A tryptophan in a loop was the most distinctive residue of this site on ribosome-recycling factor from Methylocella silvestris. The site also offered a loop tyrosine, a strand methionine and a helical stretch bearing asparagine and glutamine.

Target sequence: MSAEFDLADIKRRMQGAIATLKHELGGLRTGRASASLIEPVNVEAYGQTMPLNQVATISVPEPRMLSVQVWDKGMVGAVDKAIRNANLGLSPTVEGQVLRIRIPELNEQRRKEMAKVAHKYAEDARVAIRHVRRDGIDVLKRLLKDKEISEDDEKRHESEVQKATDQCVADVDSALVAKEREIMQV

Starting minibinder, 66 residues: SAAAQAKFQRLWNAIAAERKAAFHAMVKKVKKNAKKGKSAKKIFKDFAKKFAKLIRKQEKLERKYQ

A model of the two together, with the target as the first chain:
């Protein structure tokens, strides 16, 4: 009861939103091949969902090509299906256990769509961060009301939560700006 | 340097081989349990734990040889 406020947990939850954002932004294609484009892809096999890098080696042999070497030949079809169904606009060519994926150049309309998705991911992260802040502040207000912390302690902890919030929102903004520049340069 | 890059690649490839071997061992166990009608839940949990450890080793290696 008396130990419900945990700044370290609040920071950890906020960093989780940042990690999710960076993962989602890495999934947006910019015309250069990168393993991060398909790392978010989940493969369904053996009654389980596994990330692509748990079942295959991803490499970038050329600037606009990805190579996916599937470790289990029985999973080649599942990997092909997972990539096609990931809504990334990718169509692998299957050669045995290797899937080759060519990354087309972006046109202006696709750049605009990708930027819009990046902005959505960033806003979702900000919402998640603000939710964590609200939870933390609500706990502090309850502890103050119940006289488990002093008014000075409550103000200090609110300041700590706000500082963590400001830093994480700045990190979201920086990640978004960097991705927008990448999208527009390609 | 070329020597540093070659050492990085050799160490990286060794861990990548461990990742692949862990996957094959997991698949073998999952198929064995399926023949017996047993759950593979623990097998996937153990694999995920080992895989995460190997990924952390590769990340550590990347930081060392930047």
């Amino acid at each position: 009861m008396s130990a419900e406020f945990d700044l370290a947990d609040i920071k950890r939850r906020m960093q989780g939103a940042i990690a999710t954002l960076k993962h989602e932004l890495g999934g947006l294609r910019t015309g250069r091949a990168s393993a991060s484009l398909i790392e978010p892809v989940n493969v369904e096999a053996y009654g389980q969902t596994m990330p692509l890098n748990q079942v295959a080696t991803i490499s970038v042999p050329e600037p606009r090509m990805l190579s996916v070497q599937v470790w289990d030949k029985g999973m080649v079809g599942a990997v092909d299906k997972a990539i096609r169904n990931a809504n990334l606009g990718l169509s692998p060519t299957v050669e045995g256990q290797v899937l080759r994926i060519r990354i087309p150049e972006l046109n202006e309309q696709r750049r605009k769509e990708m930027a819009k998705v990046a902005h959505k991911y960033a806003e979702d992260a900000r919402v998640a961060i603000r939710h964590v802040r609200r939870d933390g502040i609500d706990v502090l207000k309850r502890l103050l009301k119940d006289k488990e912390i002093s008014e000075d302690d409550e103000k200090r902890h609110e300041s700590e939560v706000q500082k963590a919030t400001d830093q994480c929102v700045a990190d979201v903004d920086s990640a978004l700006v960097a991705k927008e520049r990448e999208i527009m340069q390609v | 340097s070329a020597a540093a890059q070659a050492k990085f690649q050799r160490l990286w490839n060794a861990i990548a081989a461990e990742r692949k071997a862990a996957f094959h061992a997991m698949v073998k166990k999952v198929k064995k349990n399926a023949k017996k009608g047993k759950s593979a839940k623990k097998i996937f949990k153990d694999f995920a734990k080992k895989f995460a450890k190997l990924i952390r080793k590769q990340e550590k290696l990347e930081r060392k040889y930047q």

Every statement about binding below came from a prediction, and the structures too were computed rather than measured.

On binder helix 1, R19 hydrogen-bonded to the backbone of target N53, K20, F23 and H24 gathered around target W71, and V27, V30 and K31 lay against target Y46. Helix 2 contributed F44, F47 and F51. All substitutions were in the binder, each mutant being built on the best design so far.

The first mutant combined K20Y and V27W, at residues that touched target W71 and Y46, respectively. Compared with the start, it was predicted to reduce affinity. No reliable pose emerged, though two larger aromatics may have crowded the target's rings.

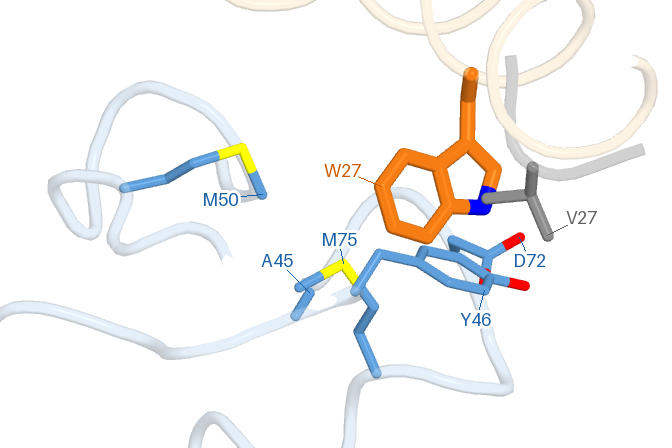
V27W near target A45, Y46, M50, D72 and M75, with the old side chain gray, the new one orange and target residues blue. Dashes in these pictures mark polar contacts in a single prediction; some don't hold up in repeat predictions, and the text doesn't count them.

R19F replaced the arginine bonded to target N53, and F44L the ring resting on target Q48 and M50. In this mutant, modelled binding was far weaker than in the start. Its placement was uncertain, and losing either the hydrogen bond or the ring could have been responsible.

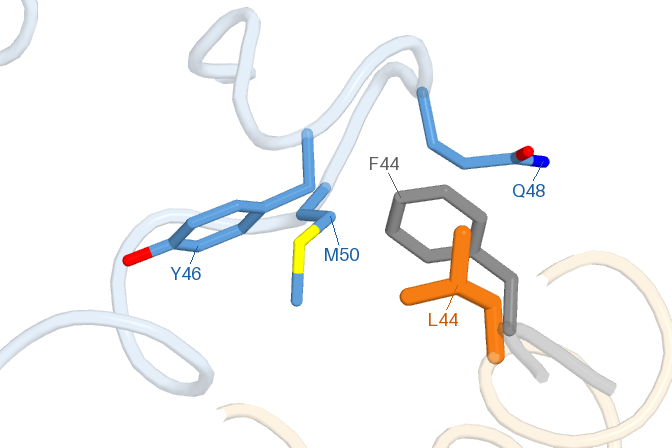
F44L with target Y46, Q48 and M50.

R19I changed the same arginine, while F51L changed a ring lying against target N53, Q54 and W71. There was reason to expect that the pair made binding much weaker. The new contacts could not be assigned, but isoleucine has no side-chain donor to offer a backbone carbonyl.

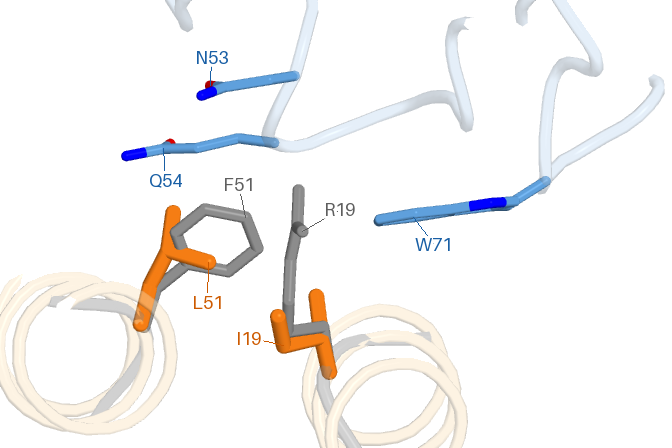
F51L and R19I laid onto the earlier design's pose, with target N53, Q54 and W71.

R19M and K20R altered neighbours that met target N53 and W71, respectively. When it came to this pair, predicted binding got far worse, and no dependable complex was obtained. Since K20R kept its charge, the loss of the polar tip of R19 seemed the likelier cause, although it was not tested alone.

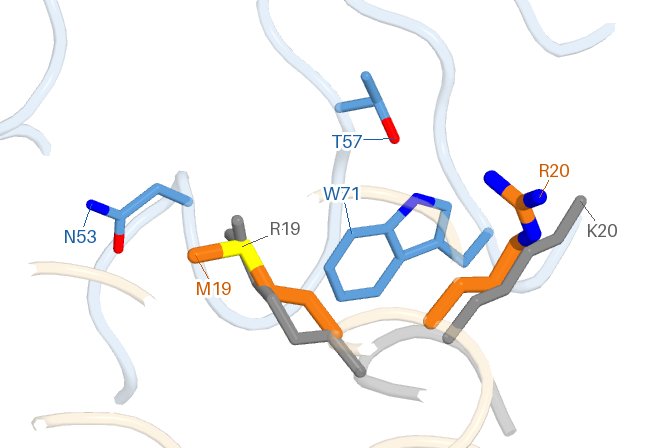
R19M and K20R with target N53, T57 and W71.

R19N shortened the side chain that reached target N53, and F47E replaced a ring against target Q54. With both in place, computed binding was far weaker than for the start. The pose was unresolved. Asparagine may have been too short, or glutamate poorly suited to a packing position.

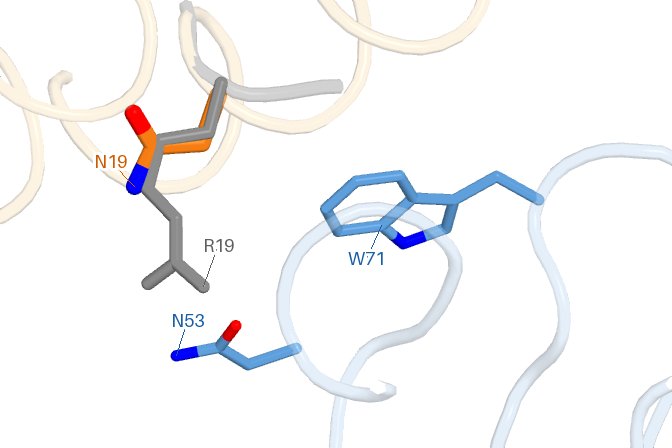
R19N laid onto the earlier design's pose, with target N53 and W71.

A34R on helix 1 and E59R on helix 2 changed residues with no consistent target contact. Computed against the start, the outcome was strongly positive for binding, and both were carried forward. R34 hydrogen-bonded to the backbone of target Y46, while R59 grazed target E39. Elsewhere, binder W12 settled on target T57, R19 added a backbone bond to target A56 and packing against target W71, and K31 eased off target Y46. The long R34 may have anchored helix 1, and the charge reversal at 59 may have suited the acidic target E39, but their shares could not be separated.

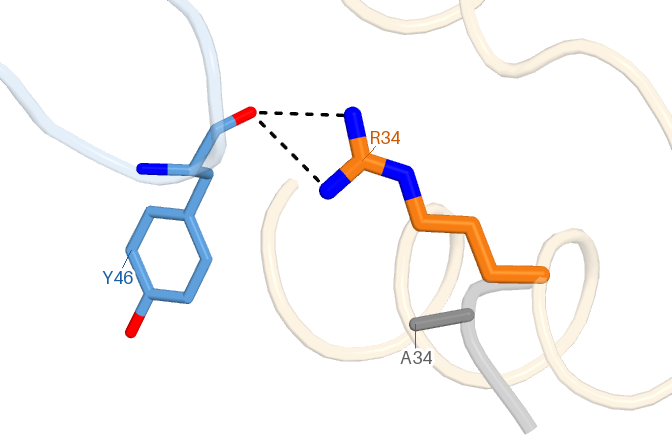
A34R with target Y46.

F51Y added a hydroxyl to the ring against target N53, Q54 and W71, and R59K changed the residue grazing target E39. Compared with the best design so far, the pair was predicted to reduce affinity. Y51 hydrogen-bonded to target N53 and still packed there and on Q54, but left W71, while K59 stayed in faint contact with target E39. An extra hydrogen bond was apparently not enough to offset a longer ring or a shorter cation.

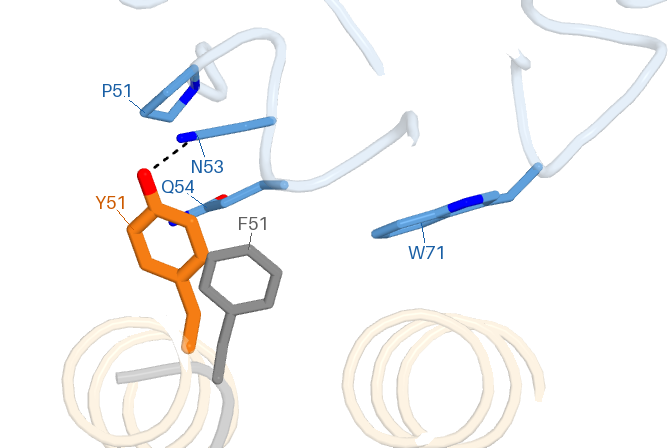
F51Y with target P51, N53, Q54 and W71.

A16K enlarged a helix 1 residue that brushed target T57, and R34F replaced the arginine bonded to target Y46. In this mutant, predicted binding was far weaker than in the best design so far. There was no trustworthy pose. Phenylalanine could not have kept the side-chain hydrogen bond, though the lysine may also have interfered.

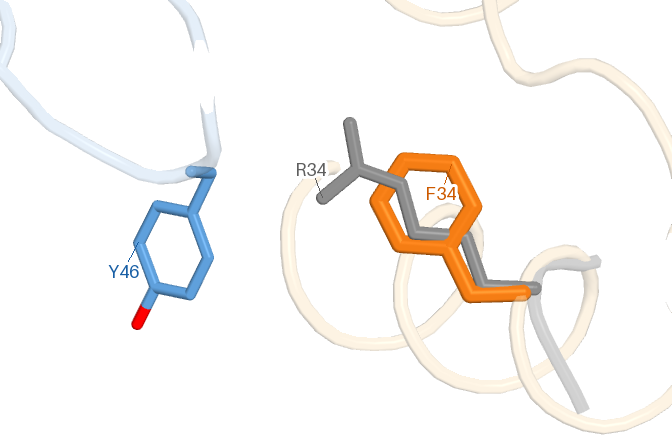
R34F laid onto the earlier design's pose, with target Y46.

F23L and M26A lay on helix 1, where F23 nestled among target V55, W71, D72 and M75 and M26 met target M50. There was reason to expect much weaker binding from this pair. L23 retained only target V55 and W71, and A26 made no stable contact. R19 also lost its bond to target A56, although F44 picked up target M50. The smaller side chains probably left the middle of the interface underfilled.

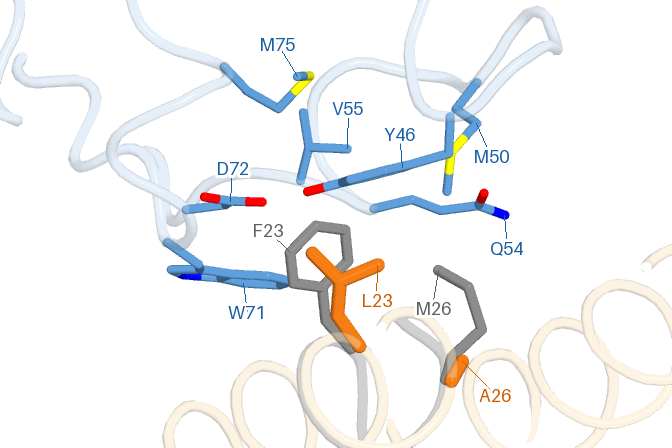
F23L and M26A with target Y46, M50, Q54, V55, W71, D72 and M75.

K31Y changed a lysine that now only skimmed target Y46, and F51H the ring against target N53, Q54 and W71. For this pair, predicted binding got better, and both substitutions were kept. Y31 still only skimmed target Y46, whereas H51 packed against target N53 and Q54 and hydrogen-bonded to the N53 backbone. Position 51 gave up target W71, F23 lost target M75, and H24 lost a backbone bond to target W71. A compact polar ring plausibly suited the target's polar helical stretch, but a contribution from Y31 could not be excluded.

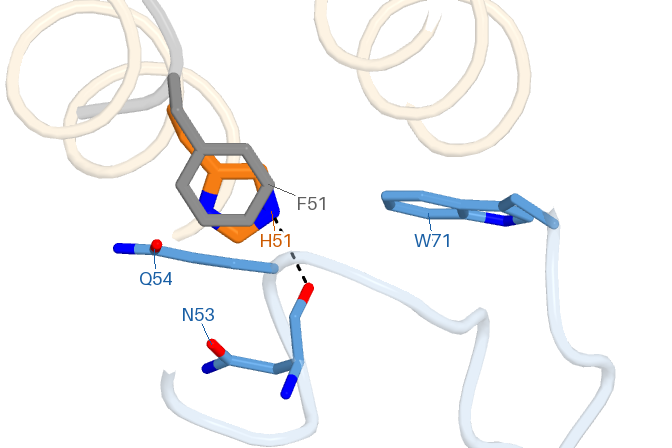
F51H with target N53, Q54 and W71.

H24D and H51M replaced one histidine on target W71 and another on target N53 and Q54. With these in place, modelled binding was weaker than for the best design so far. D24 had no lasting contact, and M51 lay against target Q54 and W71 without the hydrogen bond. New packing of binder I55 on target N53 apparently did not make up for those losses.

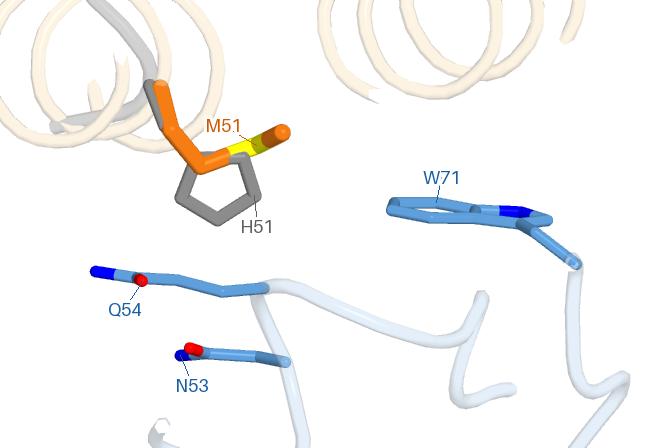
H51M with target N53, Q54 and W71.

A16L enlarged a residue lightly touching target T57 and W71, and F23W the ring among target Y46, V55, W71 and D72. Computed against the best design so far, the outcome was strongly negative for binding. No convincing pose was found, so overcrowding at either position remained a conjecture.

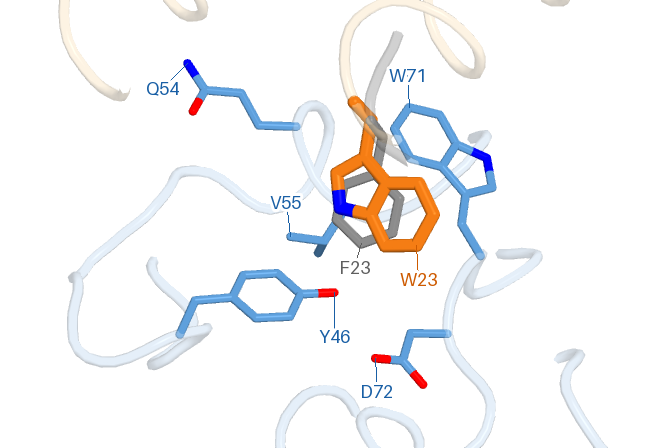
F23W with target Y46, Q54, V55, W71 and D72.

F47L and H51S removed two helix 2 rings, the first against target M50 and Q54, the second against target N53 and Q54. Relative to the best design so far, they were predicted to reduce affinity. L47 only brushed its former partners, and S51 just reached target Q54, with no backbone bond. Both were probably too small, even though binder F23, M26 and I55 gained contacts with target M75, M50 and N53, respectively.

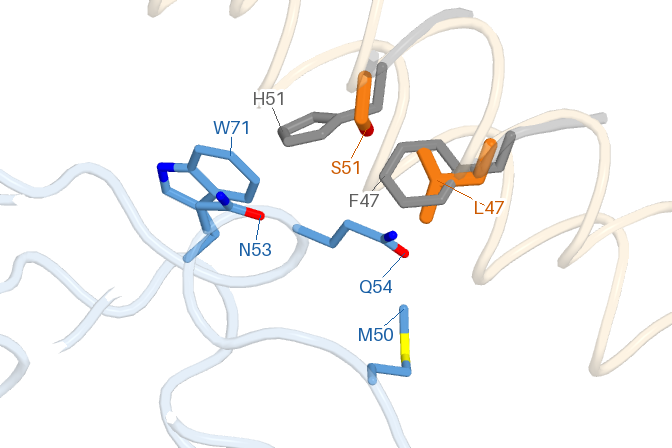
H51S and F47L with target M50, N53, Q54 and W71.

A16Q changed the alanine near target T57 and W71, and R19K the arginine that bonded to the backbone of target N53 and A56 and leaned on W71. In this mutant, predicted binding was about as strong as in the best design so far, and neither substitution was kept. K19 held target W71 but lost both bonds. Q16 packed against target T57 and H24 regained its backbone bond to target W71, which may have compensated.

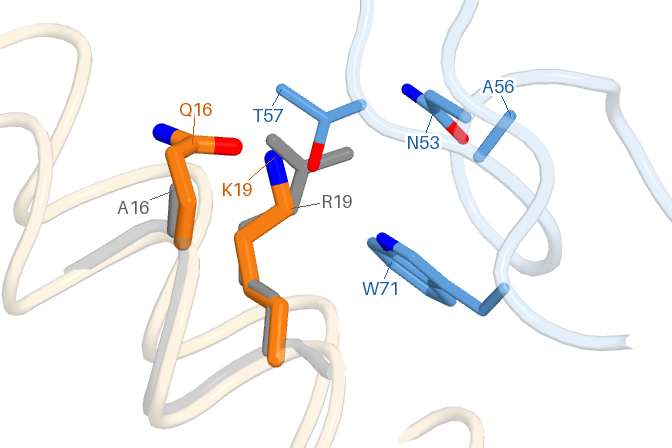
R19K and A16Q with target N53, A56, T57 and W71.

R19K was then paired with H51L, changing both residues that bonded to the backbone of target N53. There was reason to expect that this made binding weaker. K19 kept only target W71, and L51 only target Q54. Losing their backbone bonds with nothing gained elsewhere was the likely cost.

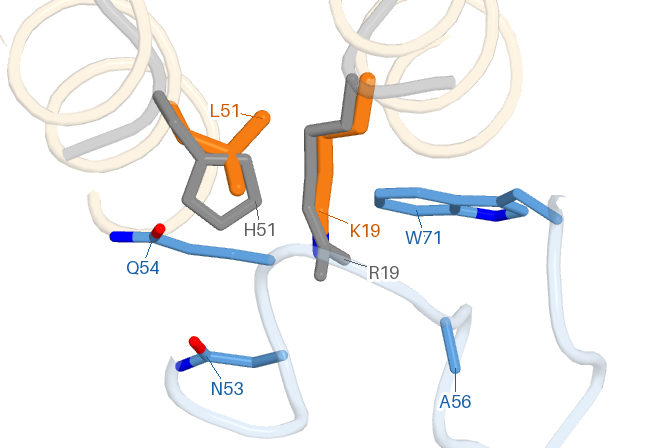
H51L and R19K with target N53, Q54, A56 and W71.

The best design overall carried K31Y, A34R, F51H and E59R and was predicted to bind far better than the start. Its interface was modelled with confidence and included a salt bridge from R59 to target E39.

Final sequence: SAAAQAKFQRLWNAIAAERKAAFHAMVKKVYKNRKKGKSAKKIFKDFAKKHAKLIRKQRKLERKYQ

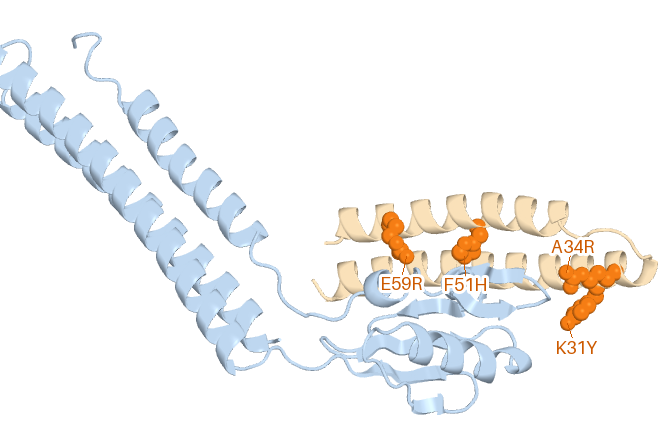
The final complex, with the target pale blue, the binder pale orange and side chains that differ from the start as orange spheres.

Because substitutions came in pairs, the preferences of single positions were inferred. The predictions favored an aromatic core, with binder F23 among target Y46, V55, W71 and D72, F44 against target Y46 and Q48, and F47 against target M50 and Q54. Binder K20 and H24 flanked target W71, a small V27 met target Y46, and W12 covered target T57. Around this core they favored side chains able to hydrogen-bond to the target's backbone, namely arginine at 19 and 34 and histidine at 51, along with arginine at 59 facing target E39. Lysine at 19 was tolerated only alongside glutamine at 16. The predictions disfavored mutants that traded interface rings for aliphatic, small or acidic side chains, put tryptophan at 23 or 27, or gave up backbone hydrogen bonds without replacement.